A leucine on a loop, with a tryptophan beside it and acidic residues nearby, marked the binding site on the target, a DUF3630 domain-containing protein from Alteromonas. The binder was a nanobody (VHH). All structures and binding outcomes described here were computed rather than measured.

Target sequence: MPPHAANLTHAIQLTEHGVTLALPLPQTPLKTQQWVAQFGARFALNLGEPDWGADRYQIALSNEVVSCLLCIEWLCEAIWLEPLGASQSPQQLHRYLIDRLKTENA

Starting nanobody: QLQLVESGGGLVQAGGSMRLSCAASGFIGDYTVGWHRQAPGKQRELVAKIYGSSTDYDDSVKGRFTISRDNTKNTVYLQMNSLKVEDTAVYYCAAILSSEDEFRFYWGQGTQVTVSS

Predicted complex (target, then binder):
Amino acid sequence: MPPHAANLTHAIQLTEHGVTLALPLPQTPLKTQQWVAQFGARFALNLGEPDWGADRYQIALSNEVVSCLLCIEWLCEAIWLEPLGASQSPQQLHRYLIDRLKTENA
Amino acid sequence: QLQLVESGGGLVQAGGSMRLSCAASGFIGDYTVGWHRQAPGKQRELVAKIYGSSTDYDDSVKGRFTISRDNTKNTVYLQMNSLKVEDTAVYYCAAILSSEDEFRFYWGQGTQVTVSS
Repeated sequence: MPPHAANLTHAIQLTEHGVTLALPLPQTPLKTQQWVAQFGARFALNLGEPDWGADRYQIALSNEVVSCLLCIEWLCEAIWLEPLGASQSPQQLHRYLIDRLKTENA
Repeated sequence: QLQLVESGGGLVQAGGSMRLSCAASGFIGDYTVGWHRQAPGKQRELVAKIYGSSTDYDDSVKGRFTISRDNTKNTVYLQMNSLKVEDTAVYYCAAILSSEDEFRFYWGQGTQVTVSS
């Protein structure tokens, strides 16, 4: 994740299938790992094992409240989160992220 | 350093067909290759991608466009059928190989496709 972003709330966008992050994509393996570690720390999410495909990076992120898959696809220039598990929804995931931002910025 | 060169664009009437080629300067079989397009005043969008035998398409082109590759020629194709005026754009190919050890990402220069009514 890029360094502190004043408009991070606007970058986190609810979609029909998950949450899209309107943020610059990391451009190296090291920057990708750093980006993901910073995102996990920012939102209090535990990192699973990374999965590298040729154009897509995936990693499960979770805690006792939410579970999701973080995806980066360089060809479509996108970063997004998909809820994981039958009881997880895009709306619940989006609310968690927004509420976490308010708690840290309050 | 991989070079990508698109060809096959031009003028075509609506309902027509056209095949684009993306020729690579070296082996491309380990890359995911995508075709993107950018219409005037719009953001660039991915329309198709191929990795090995796996393909994926944007909903706006599904059933009309087919991506394929020939690794012996280091070339990826986009067969475009039932073309619409809305398909008018500059088409770019891109190739990416990403792993925990390396990250390679290359773009072509683009080829214009114009669909007239």

Residues are numbered sequentially along each chain, not by an antibody scheme. In the starting model, that leucine, target L75, was surrounded by binder side chains from all three CDRs and the framework. CDR3 also reached the neighbouring target W74 and a second tryptophan, W52. Each variant was made from, and compared with, the best design so far, initially the starting nanobody.

## Variant 1: S99→T

The predicted effect of S99→T was to weaken binding. Binder S99, in CDR3, only grazed target P29 and W52. Threonine kept the hydroxyl and added a methyl group, yet the variant could not be placed confidently on the target. Such faint contacts did not explain the loss.

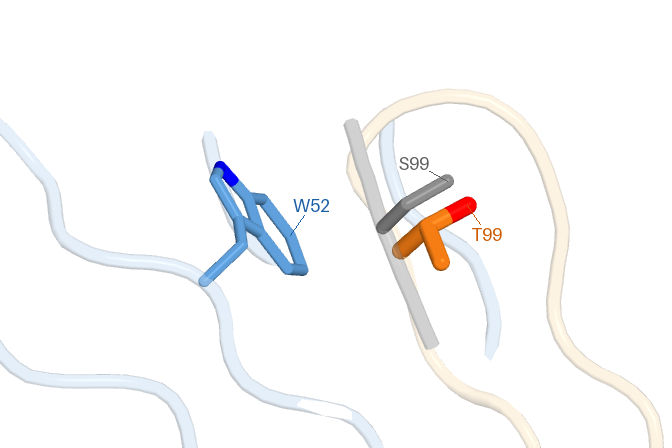
S99→T beside target W52, with the old side chain in gray, the new one in orange and the target in blue. These views use one predicted model apiece and draw its polar contacts as dashes; the text goes by what most predictions agree on, which may be fewer bonds.

## Variant 2: K49→H

The K49→H variant showed greatly reduced predicted binding. In CDR2, binder K49 formed salt bridges with target D55 and E73 and lay against L75, though near the target's positive R56. No reliable complex emerged with histidine, which, being shorter and mostly uncharged, probably could not replace those bridges.

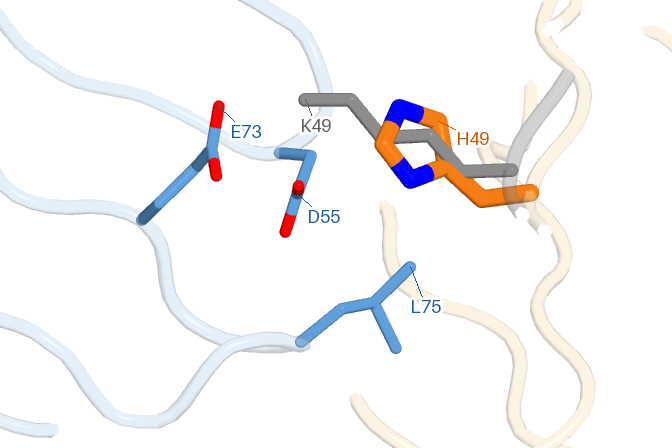
K49→H with target D55, E73 and L75.

## Variant 3: S98→Y

Under S98→Y, computed affinity went down. The CDR3 serine rested against target W52 and hydrogen-bonded to the backbone of target G53 and A54, partly through its own backbone. Tyrosine left the binding geometry uncertain, perhaps because its ring was too large to sit so near the target's main chain.

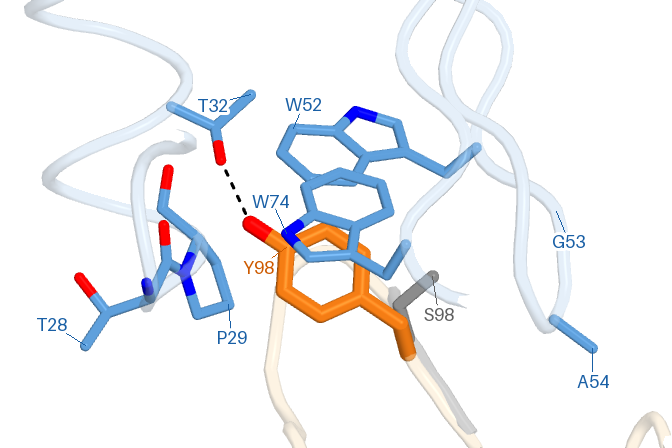
S98→Y among target residues including P29, W52, G53, A54 and W74.

## Variant 4: F103→Y

F103→Y weakened modelled binding. Binder F103, in CDR3, lay across target Q27, T28, P29 and W74. Tyrosine added only a hydroxyl, but burying a polar group is costly unless it finds a partner. That may have been the difficulty, although there was no dependable structure to check.

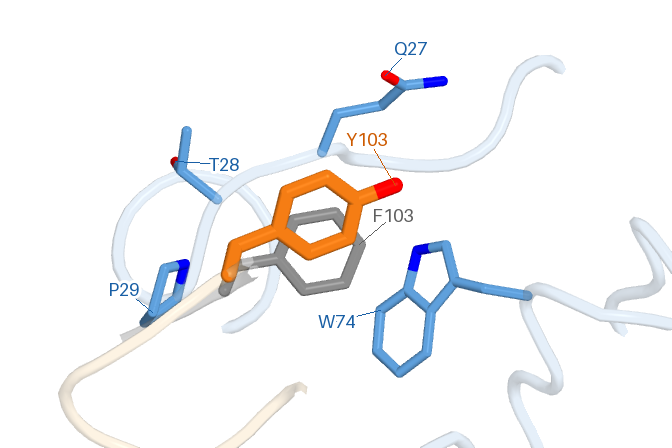
F103→Y against target Q27, T28, P29 and W74.

## Variant 5: F105→N

The F105→N variant was predicted to bind less well. This CDR3 phenylalanine covered target W74 and L75, both hydrophobic. The variant's position on the target was unresolved, but a small polar amide would be a poor substitute for the ring on such a surface.

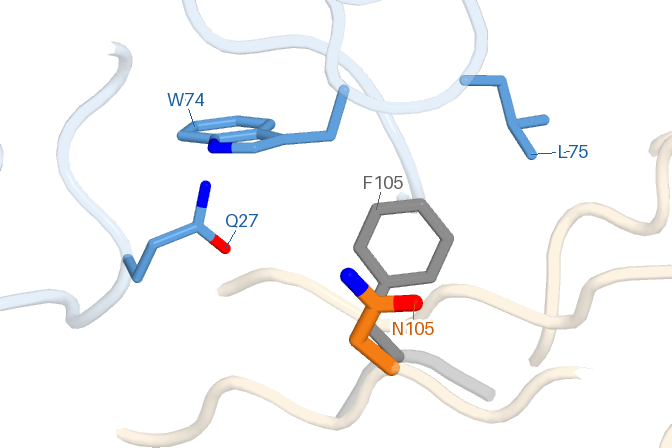
F105→N near target Q27, W74 and L75.

## Variant 6: G34→D

With G34→D, expected affinity fell sharply. Binder G34, in CDR1, just brushed target L75, and the aspartate variant had no convincing fit. Glycine's lack of a side chain probably left room for the leucine, whereas aspartate would bring both bulk and charge next to it.

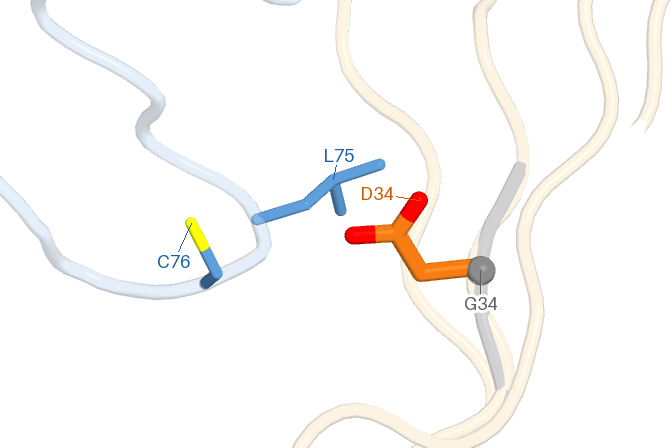
G34→D laid onto the earlier design's pose, with target L75 and C76.

## Variant 7: F105→S

The computed effect of F105→S was weaker binding. The binder again lost the ring that met target W74 and L75, and again could not be placed reliably. Serine and asparagine together suggested that this patch needed more nonpolar surface than either supplied.

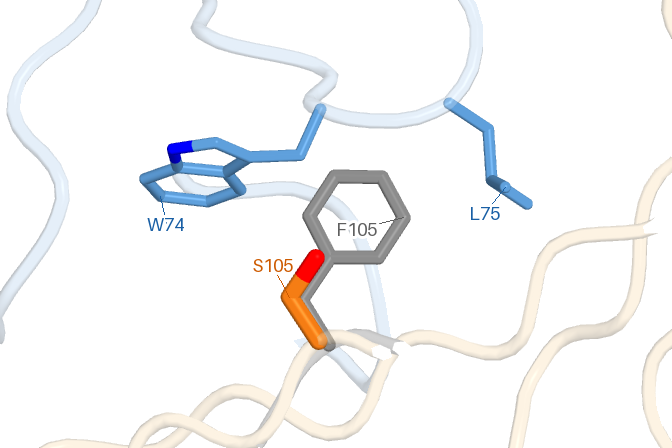
F105→S beside target W74 and L75.

## Variant 8: S98→F

The S98→F variant showed reduced binding in the prediction. A ring replaced the serine that had sat against target W52, G53 and A54, and the new contacts could not be established. Since phenylalanine fared like tyrosine, their shared bulk was a likelier cause than tyrosine's hydroxyl.

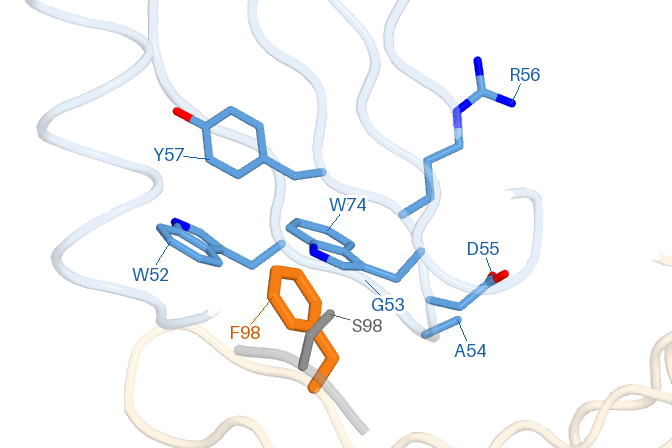
S98→F with the target stretch from W52 to Y57, and W74.

## Variant 9: S99→I

Under S99→I, predicted affinity dropped steeply. Serine's glancing contact with target P29 and W52 offered little explanation, and isoleucine gave no trustworthy complex. Like threonine, it is larger than serine and branches near the backbone, so it may have disturbed the shape of CDR3.

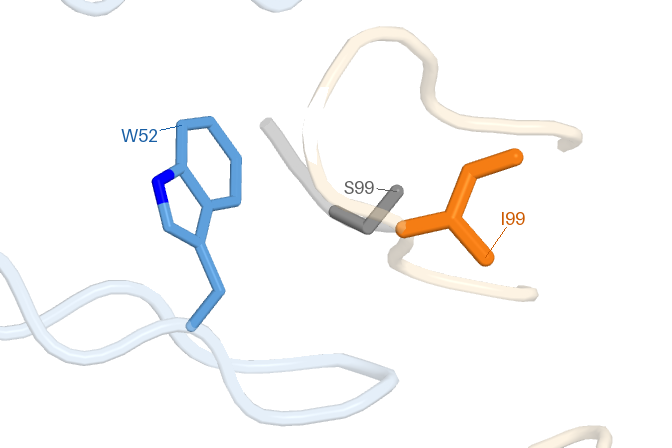
S99→I laid onto the earlier design's pose, near target W52.

## Variant 10: T32→W

T32→W greatly weakened computed binding. The binder's T32, in CDR1, was tucked against target D55 and L75. A spot that accommodated threonine plausibly had no room for tryptophan's double ring, though the variant's arrangement was too uncertain to confirm a clash.

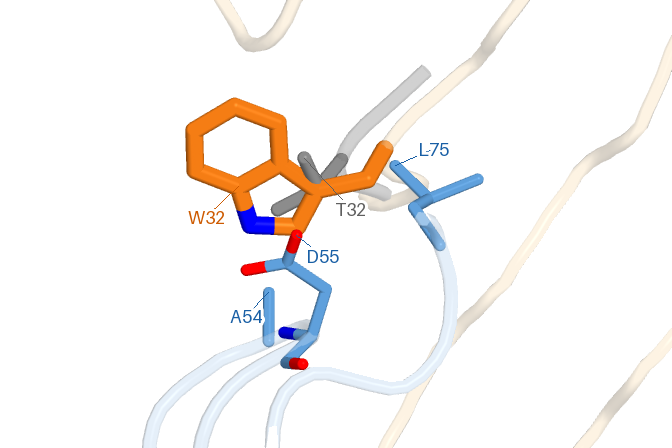
Binder T32→W with target A54, D55 and L75.

## Variant 11: T32→Y

The T32→Y variant showed much poorer predicted binding, and no clear placement on the target. Tyrosine retained a hydroxyl but carried it at the far end of a ring. Both aromatic substitutions pointed to limited space where the binder's threonine met target D55 and L75.

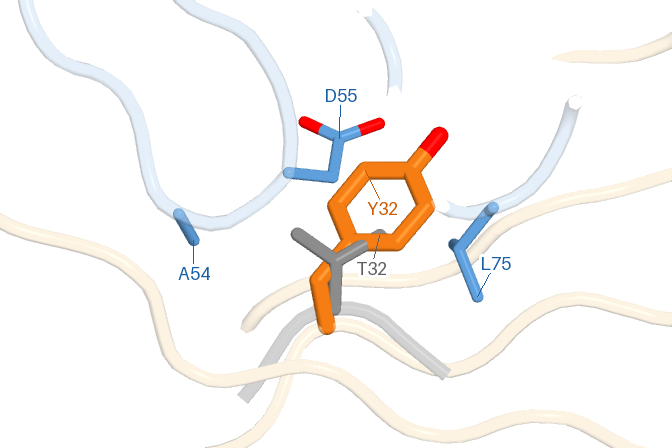
Binder T32→Y beside target A54, D55 and L75.

## Variant 12: K49→Y

With K49→Y, modelled affinity went far down. Tyrosine might still have touched target L75, though no firm structure showed this, but it had no positive charge for target D55 and E73. Read alongside histidine, the result suggested that lysine's charge and flexible reach both mattered.

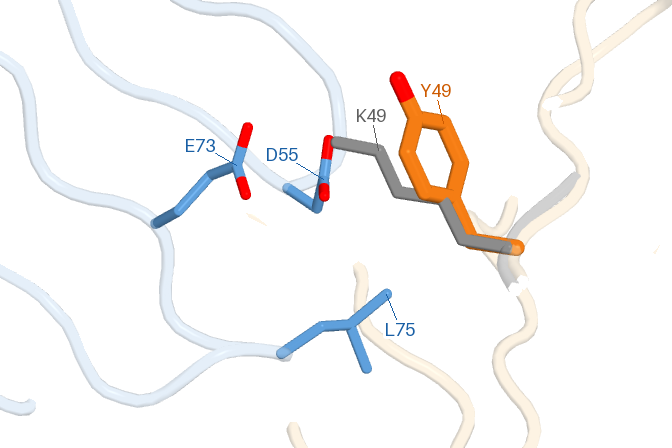
K49→Y laid onto the earlier design's pose, with target D55, E73 and L75.

## Variant 13: G34→I

G34→I was predicted to weaken binding severely. A hydrophobic side chain might seem a natural partner for target L75, which the glycine scarcely reached, but no credible complex resulted. With isoleucine and aspartate both faring badly, lack of space was a better explanation than charge alone.

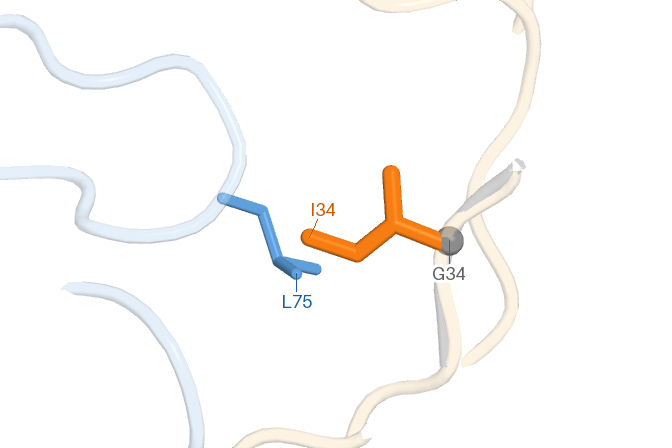
G34→I laid onto the earlier design's pose, next to target L75.

## Variant 14: S98→V

The S98→V variant showed improved predicted binding and became the best design so far. Valine kept serine's contact with target W52 and added one with W74, while the hydrogen bonds to the backbone of target G53 and A54 disappeared. A compact hydrophobic group apparently gained more from the two tryptophans than those bonds had provided, without the bulk of an aromatic ring. V98 was carried forward.

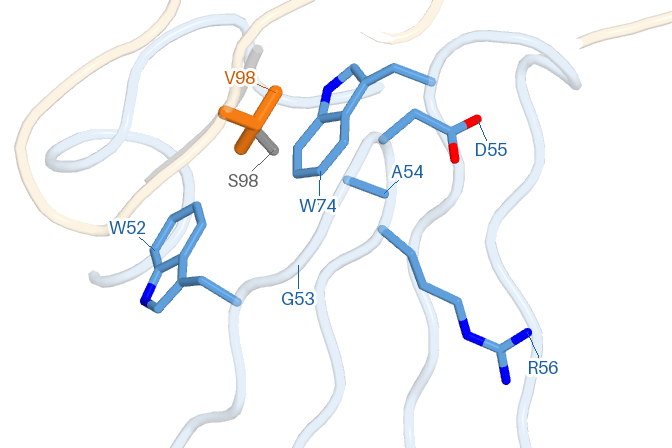
S98→V with target W52, G53, A54, D55, R56 and W74.

## Variant 15: S99→H

Under S99→H, computed affinity went down relative to the V98 design. Histidine skimmed target P29 and W52 just as serine had, so the contacts gave no reason for the decline. All three replacements were larger than serine, which hinted at a constraint within the binder's loop. S99 stayed.

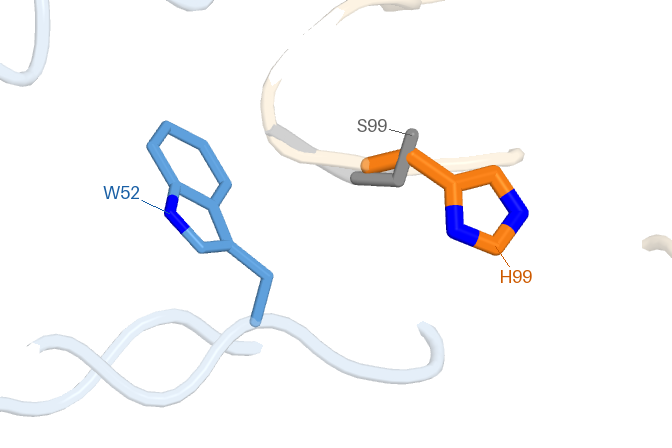
S99→H near target W52.

## Variant 16: Y51→G

Y51→G left predicted binding about where it was. The CDR2 tyrosine had leaned on target A54, whereas glycine made no lasting contact. Meanwhile, binder V98 gained a backbone-to-backbone hydrogen bond with the same alanine. Either the ring contributed little or that bond offset its removal. The substitution was not kept.

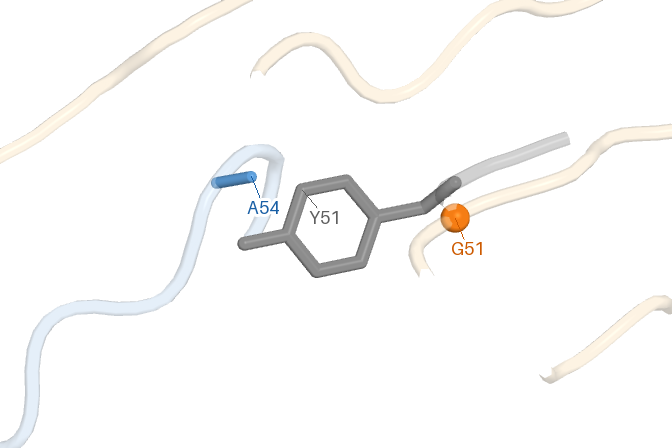
Y51→G beside target A54.

## Variant 17: I96→F

The I96→F variant showed stronger modelled binding and became the best design so far, carrying F96 with V98. In CDR3, isoleucine had touched target D55, W74 and L75. Phenylalanine met only the hydrophobic pair, which plausibly suited its broad ring.

Other contacts shifted too. Binder T32 gained a hydrogen bond to target D55, binder L97 settled against target A54, and binder V98 formed a backbone-to-backbone hydrogen bond with that alanine. Binder K49 lost its salt bridge to target D55, and binder F105 lost touch with target L75. The gain may have reflected this whole rearrangement.

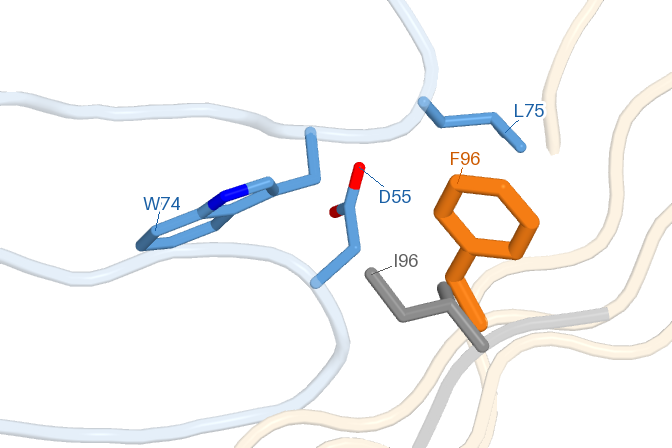
I96→F with target D55, W74 and L75.

## Variant 18: G34→R

With G34→R, expected affinity fell far below that of the F96 and V98 design. A long, charged side chain replaced the glycine beside target L75, and the complex could not be modelled with confidence. Acidic, hydrophobic and basic replacements had now all been costly, supporting the idea that this space had to stay open.

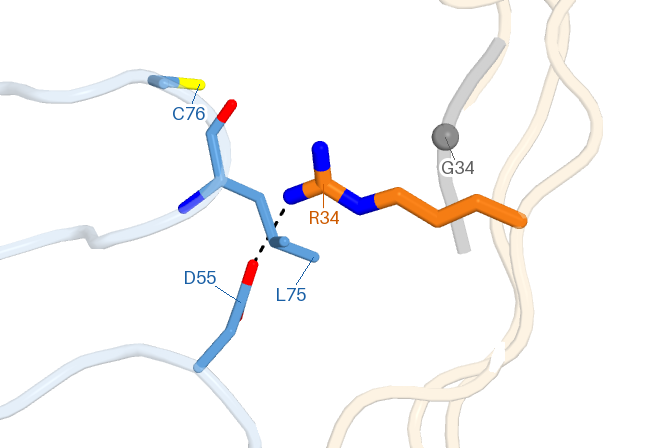
G34→R with target D55, L75 and C76.

## Variant 19: D101→L

The predicted effect of D101→L was to weaken binding greatly, and it was not kept. The CDR3 aspartate only brushed target P29, and leucine made similarly faint contact with target T28 and P29.

Elsewhere, binder T32 lost its hydrogen bonds to target D55, and binder L97 left target A54. Salt bridges returned between binder R44 and target E77 and between binder K49 and target D55, which binder F96 now touched as well. These mixed changes did not clearly explain so large a loss, though aspartate may have helped shape CDR3.

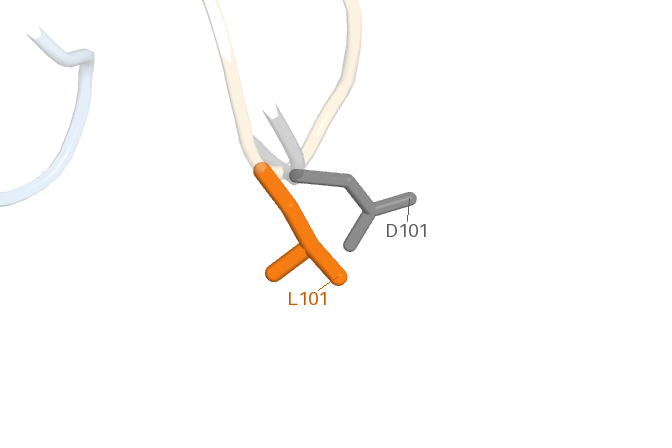
D101→L with the old binder laid onto the new pose and no target residue close enough to be drawn.

## The final design

The best design overall combined S98→V and I96→F. It was predicted to bind far better than the starting nanobody, and its interface was modelled with confidence.

Final sequence: QLQLVESGGGLVQAGGSMRLSCAASGFIGDYTVGWHRQAPGKQRELVAKIYGSSTDYDDSVKGRFTISRDNTKNTVYLQMNSLKVEDTAVYYCAAFLVSEDEFRFYWGQGTQVTVSS

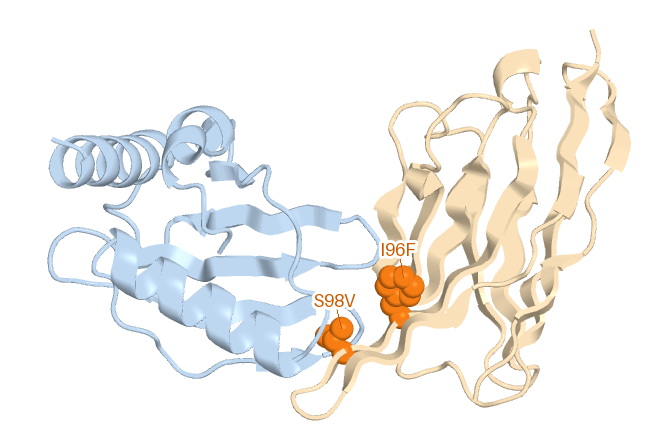
The whole final complex, with the target in pale blue, the binder in pale orange and the substituted side chains F96 and V98 as orange spheres.

The predictions favored a hydrophobic CDR3 face against the target's tryptophans and leucine. This meant phenylalanine at binder position 96 for target W74 and L75, and a compact valine at 98 for target W52 and W74, its backbone bonded to target A54. Phenylalanine was also preferred at binder 103, spanning target Q27 to P29 and both tryptophans, and at binder 105, against target W74.

Around that face, they favored a small threonine at binder 32, hydrogen-bonded to target D55, and a positive lysine at binder 49, paired with target E73. Framework H36 and L46 also met target L75 but were never varied, while binder Y51 appeared dispensable.

The substitutions to avoid in the binder were aromatic rings at 32, 49 and 98, an added hydroxyl at 103, and small polar side chains at 105. The predictions also favored keeping binder G34, S99 and D101: they hardly touched the target, yet every replacement tried there lowered computed affinity.